# Substitutions in an antibody Fv against human BolA-like protein 2

The binder, an antibody Fv, covered a mostly helical surface of human BolA-like protein 2, with exposed leucines at one end, an arginine in the middle and a glutamate at the other end. All structures and binding outcomes here were computed, and none was measured.

Target sequence: MELSAEYLREKLQRDLEAEHVEVEDTTLNRCSCSFRVLVVSAKFEGKPLLQRHRLVNACLAEELPHIHAFEQKTLTPDQWARERQK

Starting Fv: VH: EVQLVQSGAEVKKPGESLKISCKGSGYSFTDSVMGWVRQMPGKGLEWMGDILVKELSAYYSEKFKVQVTISADKSISTAYLQWSSLKASDTAMYYCARDPRSYLFYYDYWGQGTLVTVSS VL: DIVMTQTPLSLSVTPGQPASISCRSSQSLRLSDTITLLHWYLQKPGQSPQLLIYEASKRFEGVPDRFSGSGSGTDFTLKISRVEAEDVGVYYCMQMNVDSGTFGQGTKVEIK

Predicted structure:
Amino acid sequence: MELSAEYLREKLQRDLEAEHVEVEDTTLNRCSCSFRVLVVSAKFEGKPLLQRHRLVNACLAEELPHIHAFEQKTLTPDQWARERQK
Amino acid sequence: EVQLVQSGAEVKKPGESLKISCKGSGYSFTDSVMGWVRQMPGKGLEWMGDILVKELSAYYSEKFKVQVTISADKSISTAYLQWSSLKASDTAMYYCARDPRSYLFYYDYWGQGTLVTVSS
Amino acid sequence: DIVMTQTPLSLSVTPGQPASISCRSSQSLRLSDTITLLHWYLQKPGQSPQLLIYEASKRFEGVPDRFSGSGSGTDFTLKISRVEAEDVGVYYCMQMNVDSGTFGQGTKVEIK
């Protein structure tokens, strides 16, 4: 019911079996609900970016209509490991 | 006033290349997905694939995956469908259609279509 | 791959009478408790397809209330309560999931 960063993080982690999830509340005013997410999941392996984003969008299909701005980054575990070495 | 305006009809020969366009206006083109749909003469609609414009990432139907390239140019709000070597069997009407928020899993507005005729 | 089957493939209707078109999917199109990814389009003669119904039962903006959609899971119906001359054309059901999009074969609706 409530759209919070913790609610989204838990749902993404559970439903996508994610290795790592970060959710940032990016709301700039009290009238809009906005988030930026990073999702790391083996379910993204072998998938083009649009398909990976669709997995997140399907997971959050009931929430997204109520979110003003939504940004996402979808990484495989290997991609995440390489990003962390930067 | 959302509008999707496609490039004009094309008459081509087998083996020629072709790039047709679809210009979107009246909405945030960059935040959208643009799809492409084929309709062969007298036949039904076939989904070809679509593109996540923000990331310039296309996803294709297996049937069309090696036959066409889907691309976009954010600076002029235009999506493209292109062939490197046309075949007579590519003769069809081609539609663009949009998902304005990238999460709808359906297309709300469609372009007027581009008729492509490929004949020897 | 999801197979979408429409019946009938052709329908001839007296003006003012109801029409009903069925669409069956080979797999459930249910995404969540409240969201089913089944959509209906109309292609009038010589025109582009236009969205009528999205998510099984929701009428798109500007679509007359004589059009209604129902169903869940794998069996769906589009109803036109009173067919008008402007309703002629080919009706398509459509699904899109994370893997692909698929249209039914189409149902041609004509006026007698």

Numbering runs sequentially along each chain, without an antibody scheme. Binder residues are marked heavy or light, and all others are the target's.

Initially, heavy CDR2 covered P48 through Q51 and reached H53 and R54, while heavy CDR3 lay around N57. Light CDR1 met A58, A61 and E62, and light CDR3 met Q51, R54 and L55. Each variant was built on and compared with the best design so far, called the template.

## Heavy S57V and light D33K

This form was predicted to grip the target far less tightly. Valine kept heavy S57's contact with L49 but had no hydroxyl to hydrogen-bond to the L50 backbone. Light K33 made no lasting contact, and its neighbours lost packing against A61 and E62. Either substitution could have been responsible.

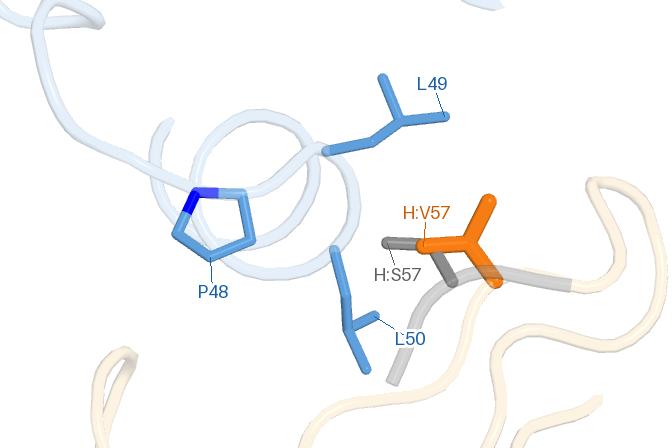
Heavy S57V beside P48, L49 and L50, with the old side chain gray, the new one orange and target residues blue. In every panel, a dashed line is a polar contact in that particular model; the text counts only contacts that most of the models share.

## Heavy E55I and heavy S102Y

Relative to the template, this variant sharply reduced predicted binding. Heavy E55 had rested against L49, and the heavy S102 backbone had hydrogen-bonded to N57. The altered Fv could not be placed reliably on the target, leaving no new contacts to interpret.

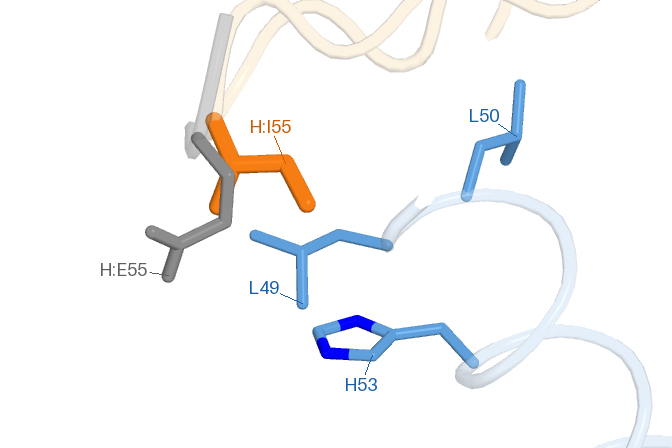
Heavy E55I with target L49, L50 and H53.

## Heavy Y59W and heavy S102L

With this pair, predicted affinity worsened. Tryptophan still covered P48, L50 and Q51 but lost tyrosine's hydrogen bond to Q51. Heavy L102 kept its backbone bond to N57, although heavy F105 lost contact with that residue. Either loss around these polar residues may have mattered.

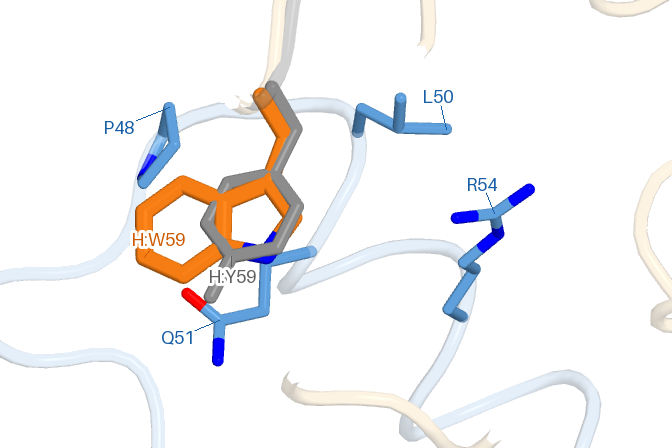
Heavy Y59W among target P48, L50, Q51 and R54.

## Heavy R101G

The glycine form held the target less tightly in the prediction. Arginine had hydrogen-bonded to the I67 backbone, whereas glycine only grazed N57. Heavy S102 and heavy Y103 also lost their N57 contacts as heavy L104 moved in, suggesting that a more flexible loop had rearranged.

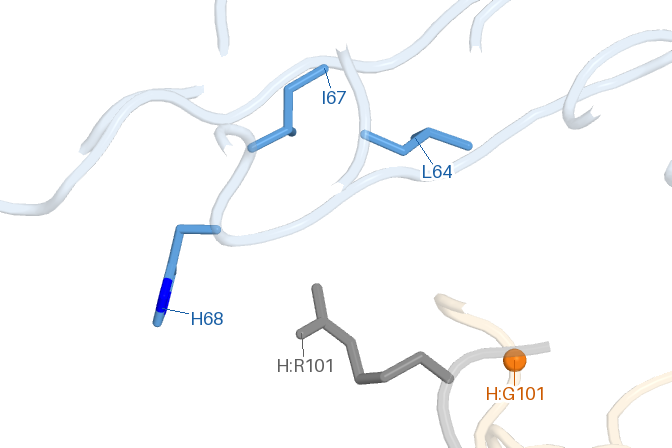
Heavy R101G with target L64, I67 and H68.

## Light D33K and light G101S

This variant improved predicted binding and became the template. Light position 33 only brushed E62 before and after, and light position 101 had no persistent target contact, so the contacts did not explain the gain. A friendlier charge near E62 or a stiffer light CDR3 were both possibilities.

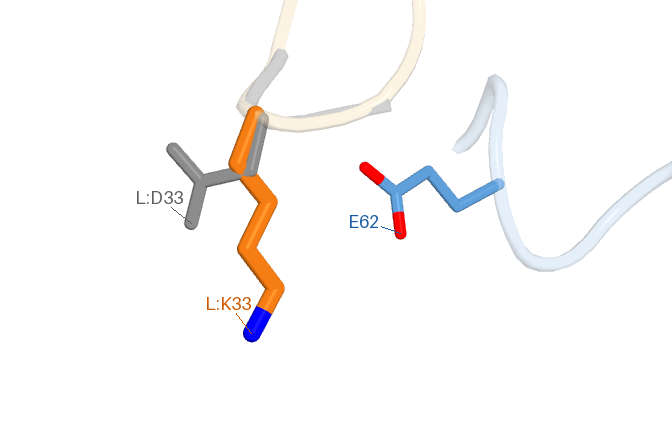
Light D33K near target E62.

## Heavy A58T

Computed affinity fell with this substitution. Both alanine and threonine made only marginal contact with P48. Some contacts appeared elsewhere, but heavy L52 lost H53 and heavy Y103 lost P65, so the cost may have been indirect.

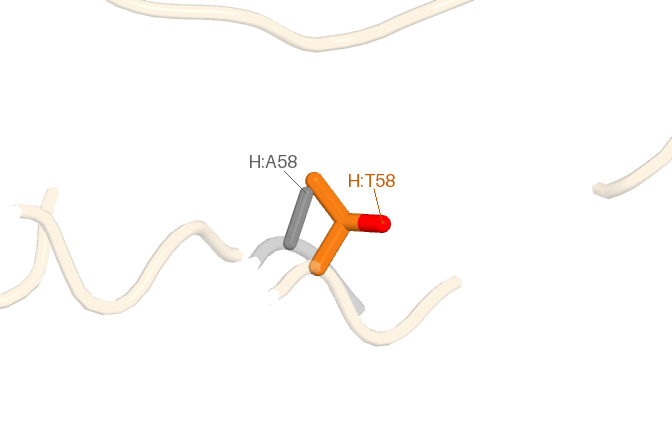
Heavy A58T, with no target residue close enough to draw.

## Heavy Y59K and light I35K

The double-lysine form was predicted to bind less tightly. Light K35 gained a salt bridge to E62, but heavy K59 gave up tyrosine's contacts with P48, L50 and Q51 and put a positive charge near R54. The pose shifted, and the heavy D50 salt bridge to R54 disappeared. Repulsion and lost packing plausibly outweighed the new ion pair.

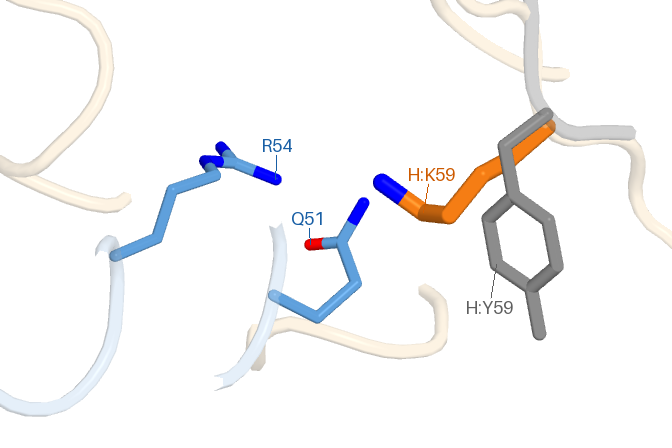
Heavy Y59K near target Q51 and R54, with the old binder laid onto the new pose.

## Light K33D and light T36S

These substitutions did essentially nothing to predicted binding, and the template was kept. The restored aspartate skimmed E62 as lysine had, and light position 36 stayed out of regular contact. This hinted that light G101S had mattered more than the lysine earlier, though neither was tested alone.

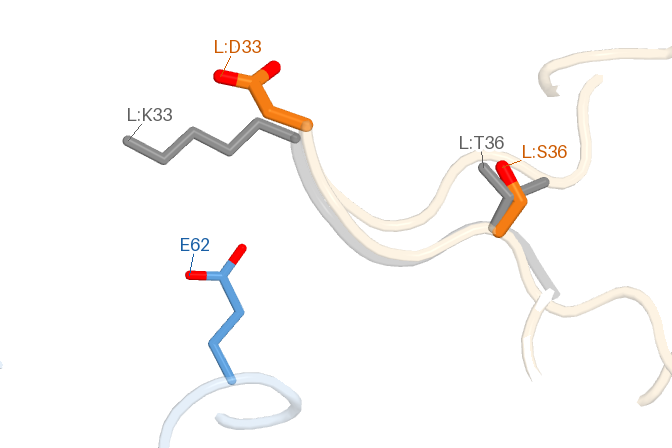
Light K33D and light T36S with target E62.

## Heavy S102Q

Modelled affinity worsened with glutamine here. The backbone hydrogen bond to N57 survived, but heavy Y103 lost P65 and heavy F105 lost target A58. Every larger residue tried here accompanied a decline, suggesting that small serine helped the loop sit against the target, although only glutamine was tested alone.

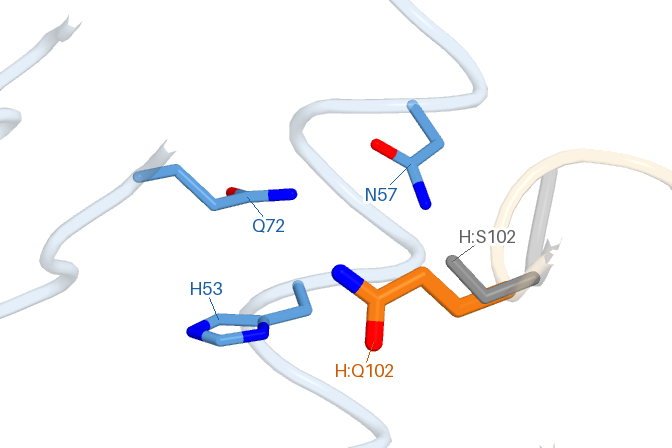
Heavy S102Q with target H53, N57 and Q72.

## Heavy D50Q

This form's predicted grip was far weaker. Neutral glutamine reduced the salt bridge with R54 to a hydrogen bond, while heavy S57 lost its packing against L49 and heavy Y59 lost P48. Heavy D99 picked up a salt bridge to R54 without rescuing the variant, so the placement of the negative charge apparently mattered.

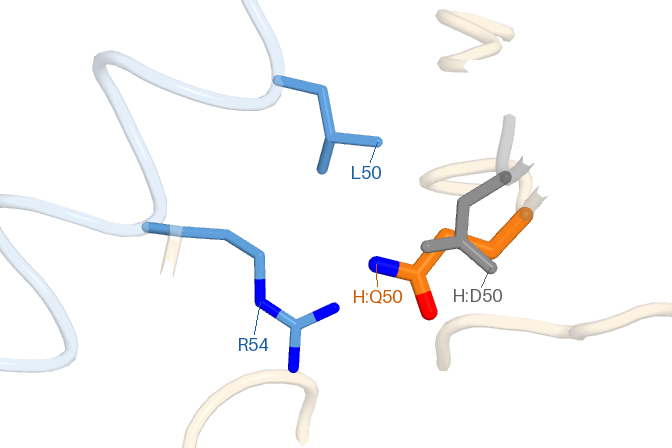
Heavy D50Q beside target L50 and R54.

## Heavy Y103M and light S32H

Together these reduced computed binding. Methionine retained the contacts with L64 and P65 but not tyrosine's contact with N57, while histidine engaged E62 much as serine had. Losing the aromatic ring was a plausible cause, but the pairing left that unproven.

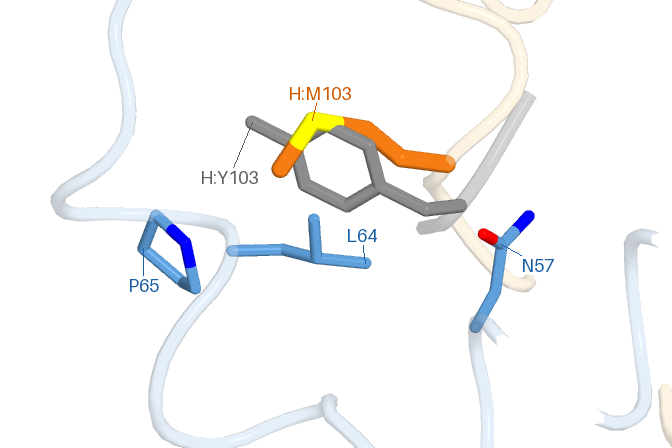
Heavy Y103M with target N57, L64 and P65.

## Light S32K

Predicted affinity was maintained, and the template stood. Lysine exchanged serine's hydrogen bond to E62 for one to the C59 backbone and lay against A61 and E62. It also approached positively charged K11, and light T34 lost a hydrogen bond to E62, so gains and costs may have cancelled.

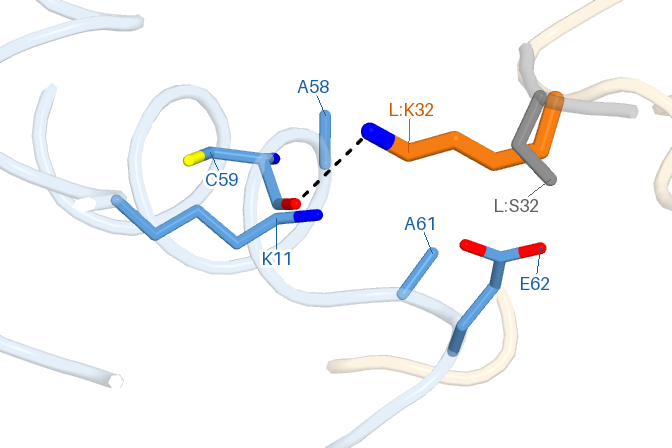
Light S32K among target K11, A58, C59, A61 and E62.

## Heavy L52Y and light V98F

The doubly aromatic form was expected to hold the target far less tightly. Heavy Y52 kept leucine's contact with L50 but lost H53, while light F98 met R54 and L55 as valine had. New polar contacts elsewhere did not compensate, and either ring may have been too bulky.

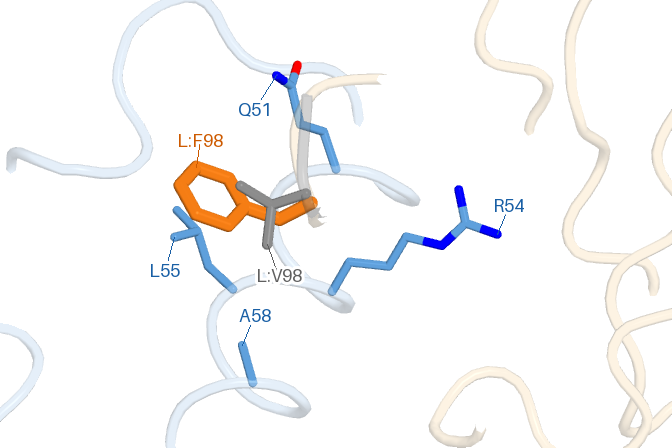
Light V98F with target Q51, R54, L55 and A58.

## Light V98Y

This variant lowered predicted binding. Tyrosine touched the same residues as valine, R54 and L55, so the contacts offered no clear explanation. Both variants with a ring here fared poorly, consistent with a site suited to a compact side chain.

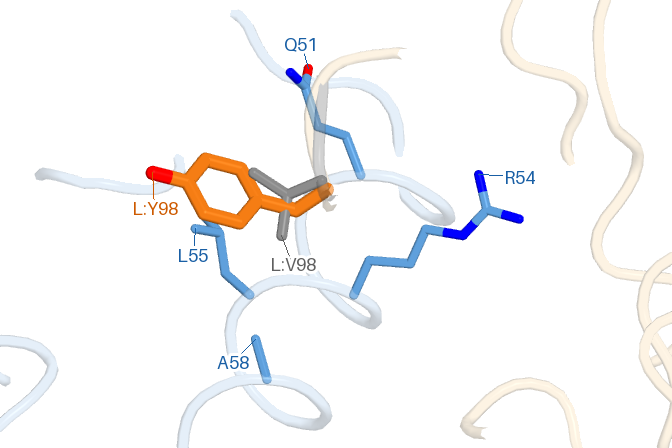
Light V98Y with target Q51, R54, L55 and A58.

## Heavy F105W

Predicted affinity improved, and tryptophan joined the template. Like phenylalanine, it lay against R54, N57 and A58 of the target, and its broader ring probably covered that stretch of helix more fully. Elsewhere, heavy V33 reached L50, heavy L52 reached L49 and the light K33 backbone bonded to E62, although heavy Y103 lost P65 and light I35 lost E62.

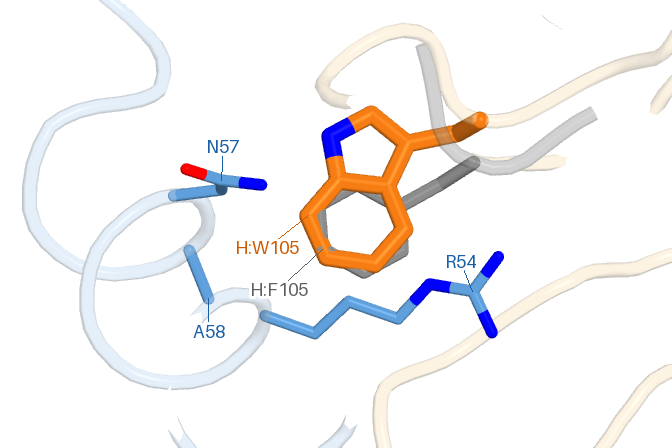
Heavy F105W against target R54, N57 and A58.

## Heavy A58T on the heavy W105 template

This time the threonine form was predicted to grip about as tightly as the template, which was retained. Threonine grazed P48, where alanine had made no lasting contact. Heavy Y103 gained a hydrogen bond to the L64 backbone, while heavy V33 lost L50. The earlier penalty therefore seemed to depend on context.

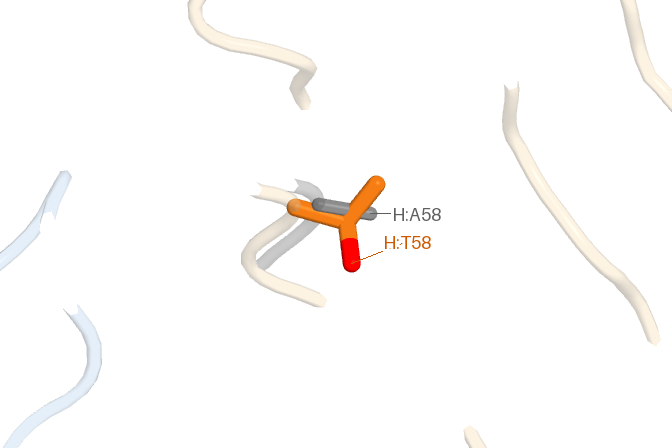
Heavy A58T, with no target residue within drawing distance.

## Heavy D99L and light T34N

This pair slightly improved modelled binding, and both were carried forward. Leucine just reached R54, replacing an aspartate with no consistent target contact in the template. Asparagine preserved threonine's packing and its backbone and side-chain hydrogen bonds with E62. Heavy Y103 regained P65 and light I35 regained E62, while heavy L52 lost L49.

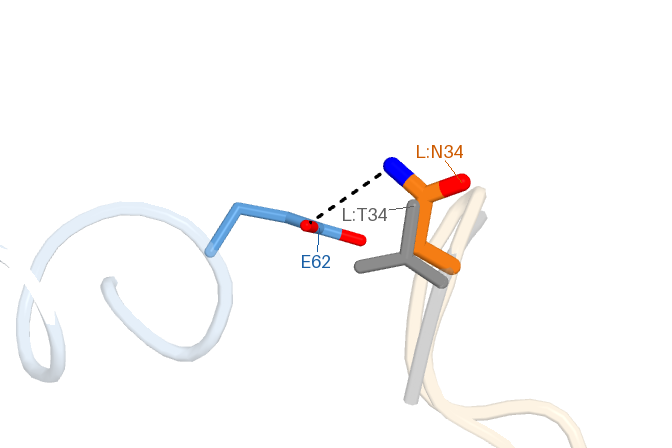
Light T34N beside target E62.

## Light N34T

Predicted affinity held steady on reversion, so the template kept asparagine. Threonine made the same interactions with E62, though heavy L52 lost H53 and light I35 lost E62. This pointed to heavy D99L as the likelier source of the preceding slight gain, perhaps through removal of a poorly satisfied charge.

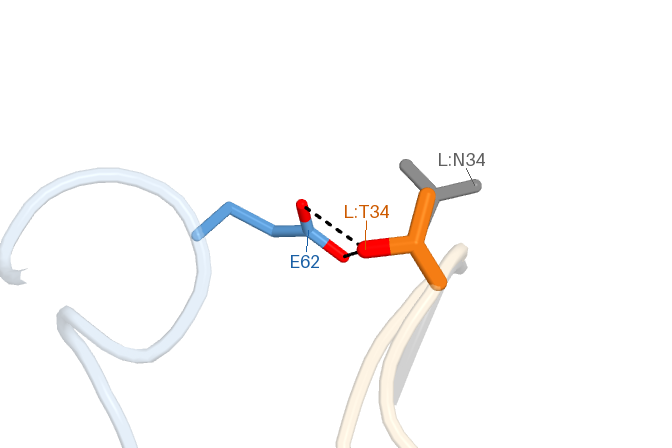
Light N34T beside target E62.

## The final design and what the target wanted

The best design carried heavy D99L and F105W with light D33K, T34N and G101S. It was predicted to bind far better than the starting Fv, with a confidently modelled interface.

Final Fv: VH: EVQLVQSGAEVKKPGESLKISCKGSGYSFTDSVMGWVRQMPGKGLEWMGDILVKELSAYYSEKFKVQVTISADKSISTAYLQWSSLKASDTAMYYCARLPRSYLWYYDYWGQGTLVTVSS VL: DIVMTQTPLSLSVTPGQPASISCRSSQSLRLSKNITLLHWYLQKPGQSPQLLIYEASKRFEGVPDRFSGSGSGTDFTLKISRVEAEDVGVYYCMQMNVDSSTFGQGTKVEIK

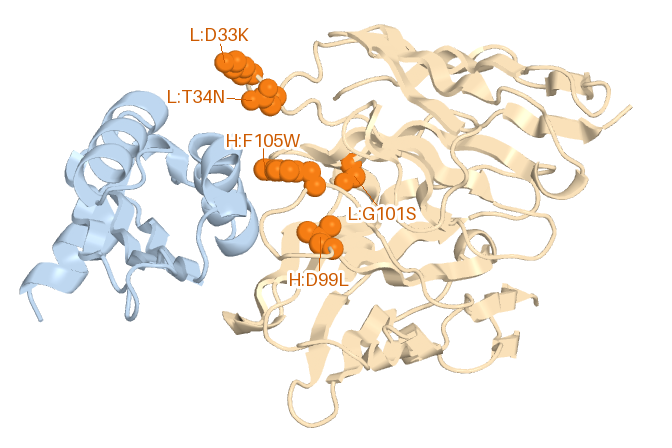
The final complex, with the target pale blue, the binder pale orange and side chains that differ from the start as orange spheres.

At the centre, the predictions favored aspartate at heavy 50 to pair with R54, and tryptophan at heavy 105 across R54, N57 and A58. On either side they favored tyrosines, with heavy Y59 covering P48 and L50 while bonding to Q51, and heavy Y103 spanning N57, L64 and P65. Support for those tyrosines, and for heavy L52 and heavy S57 on the leucine patch, came only from paired substitutions.

Around E62, the predictions accepted several hydrogen-bond donors: serine or lysine at light 32, and threonine or asparagine at light 34. They favored small residues at heavy 102 (serine) and light 98 (valine), and disfavored enlarging either, neutralizing heavy D50, replacing heavy R101 with glycine and, less certainly, placing a positive charge beside R54.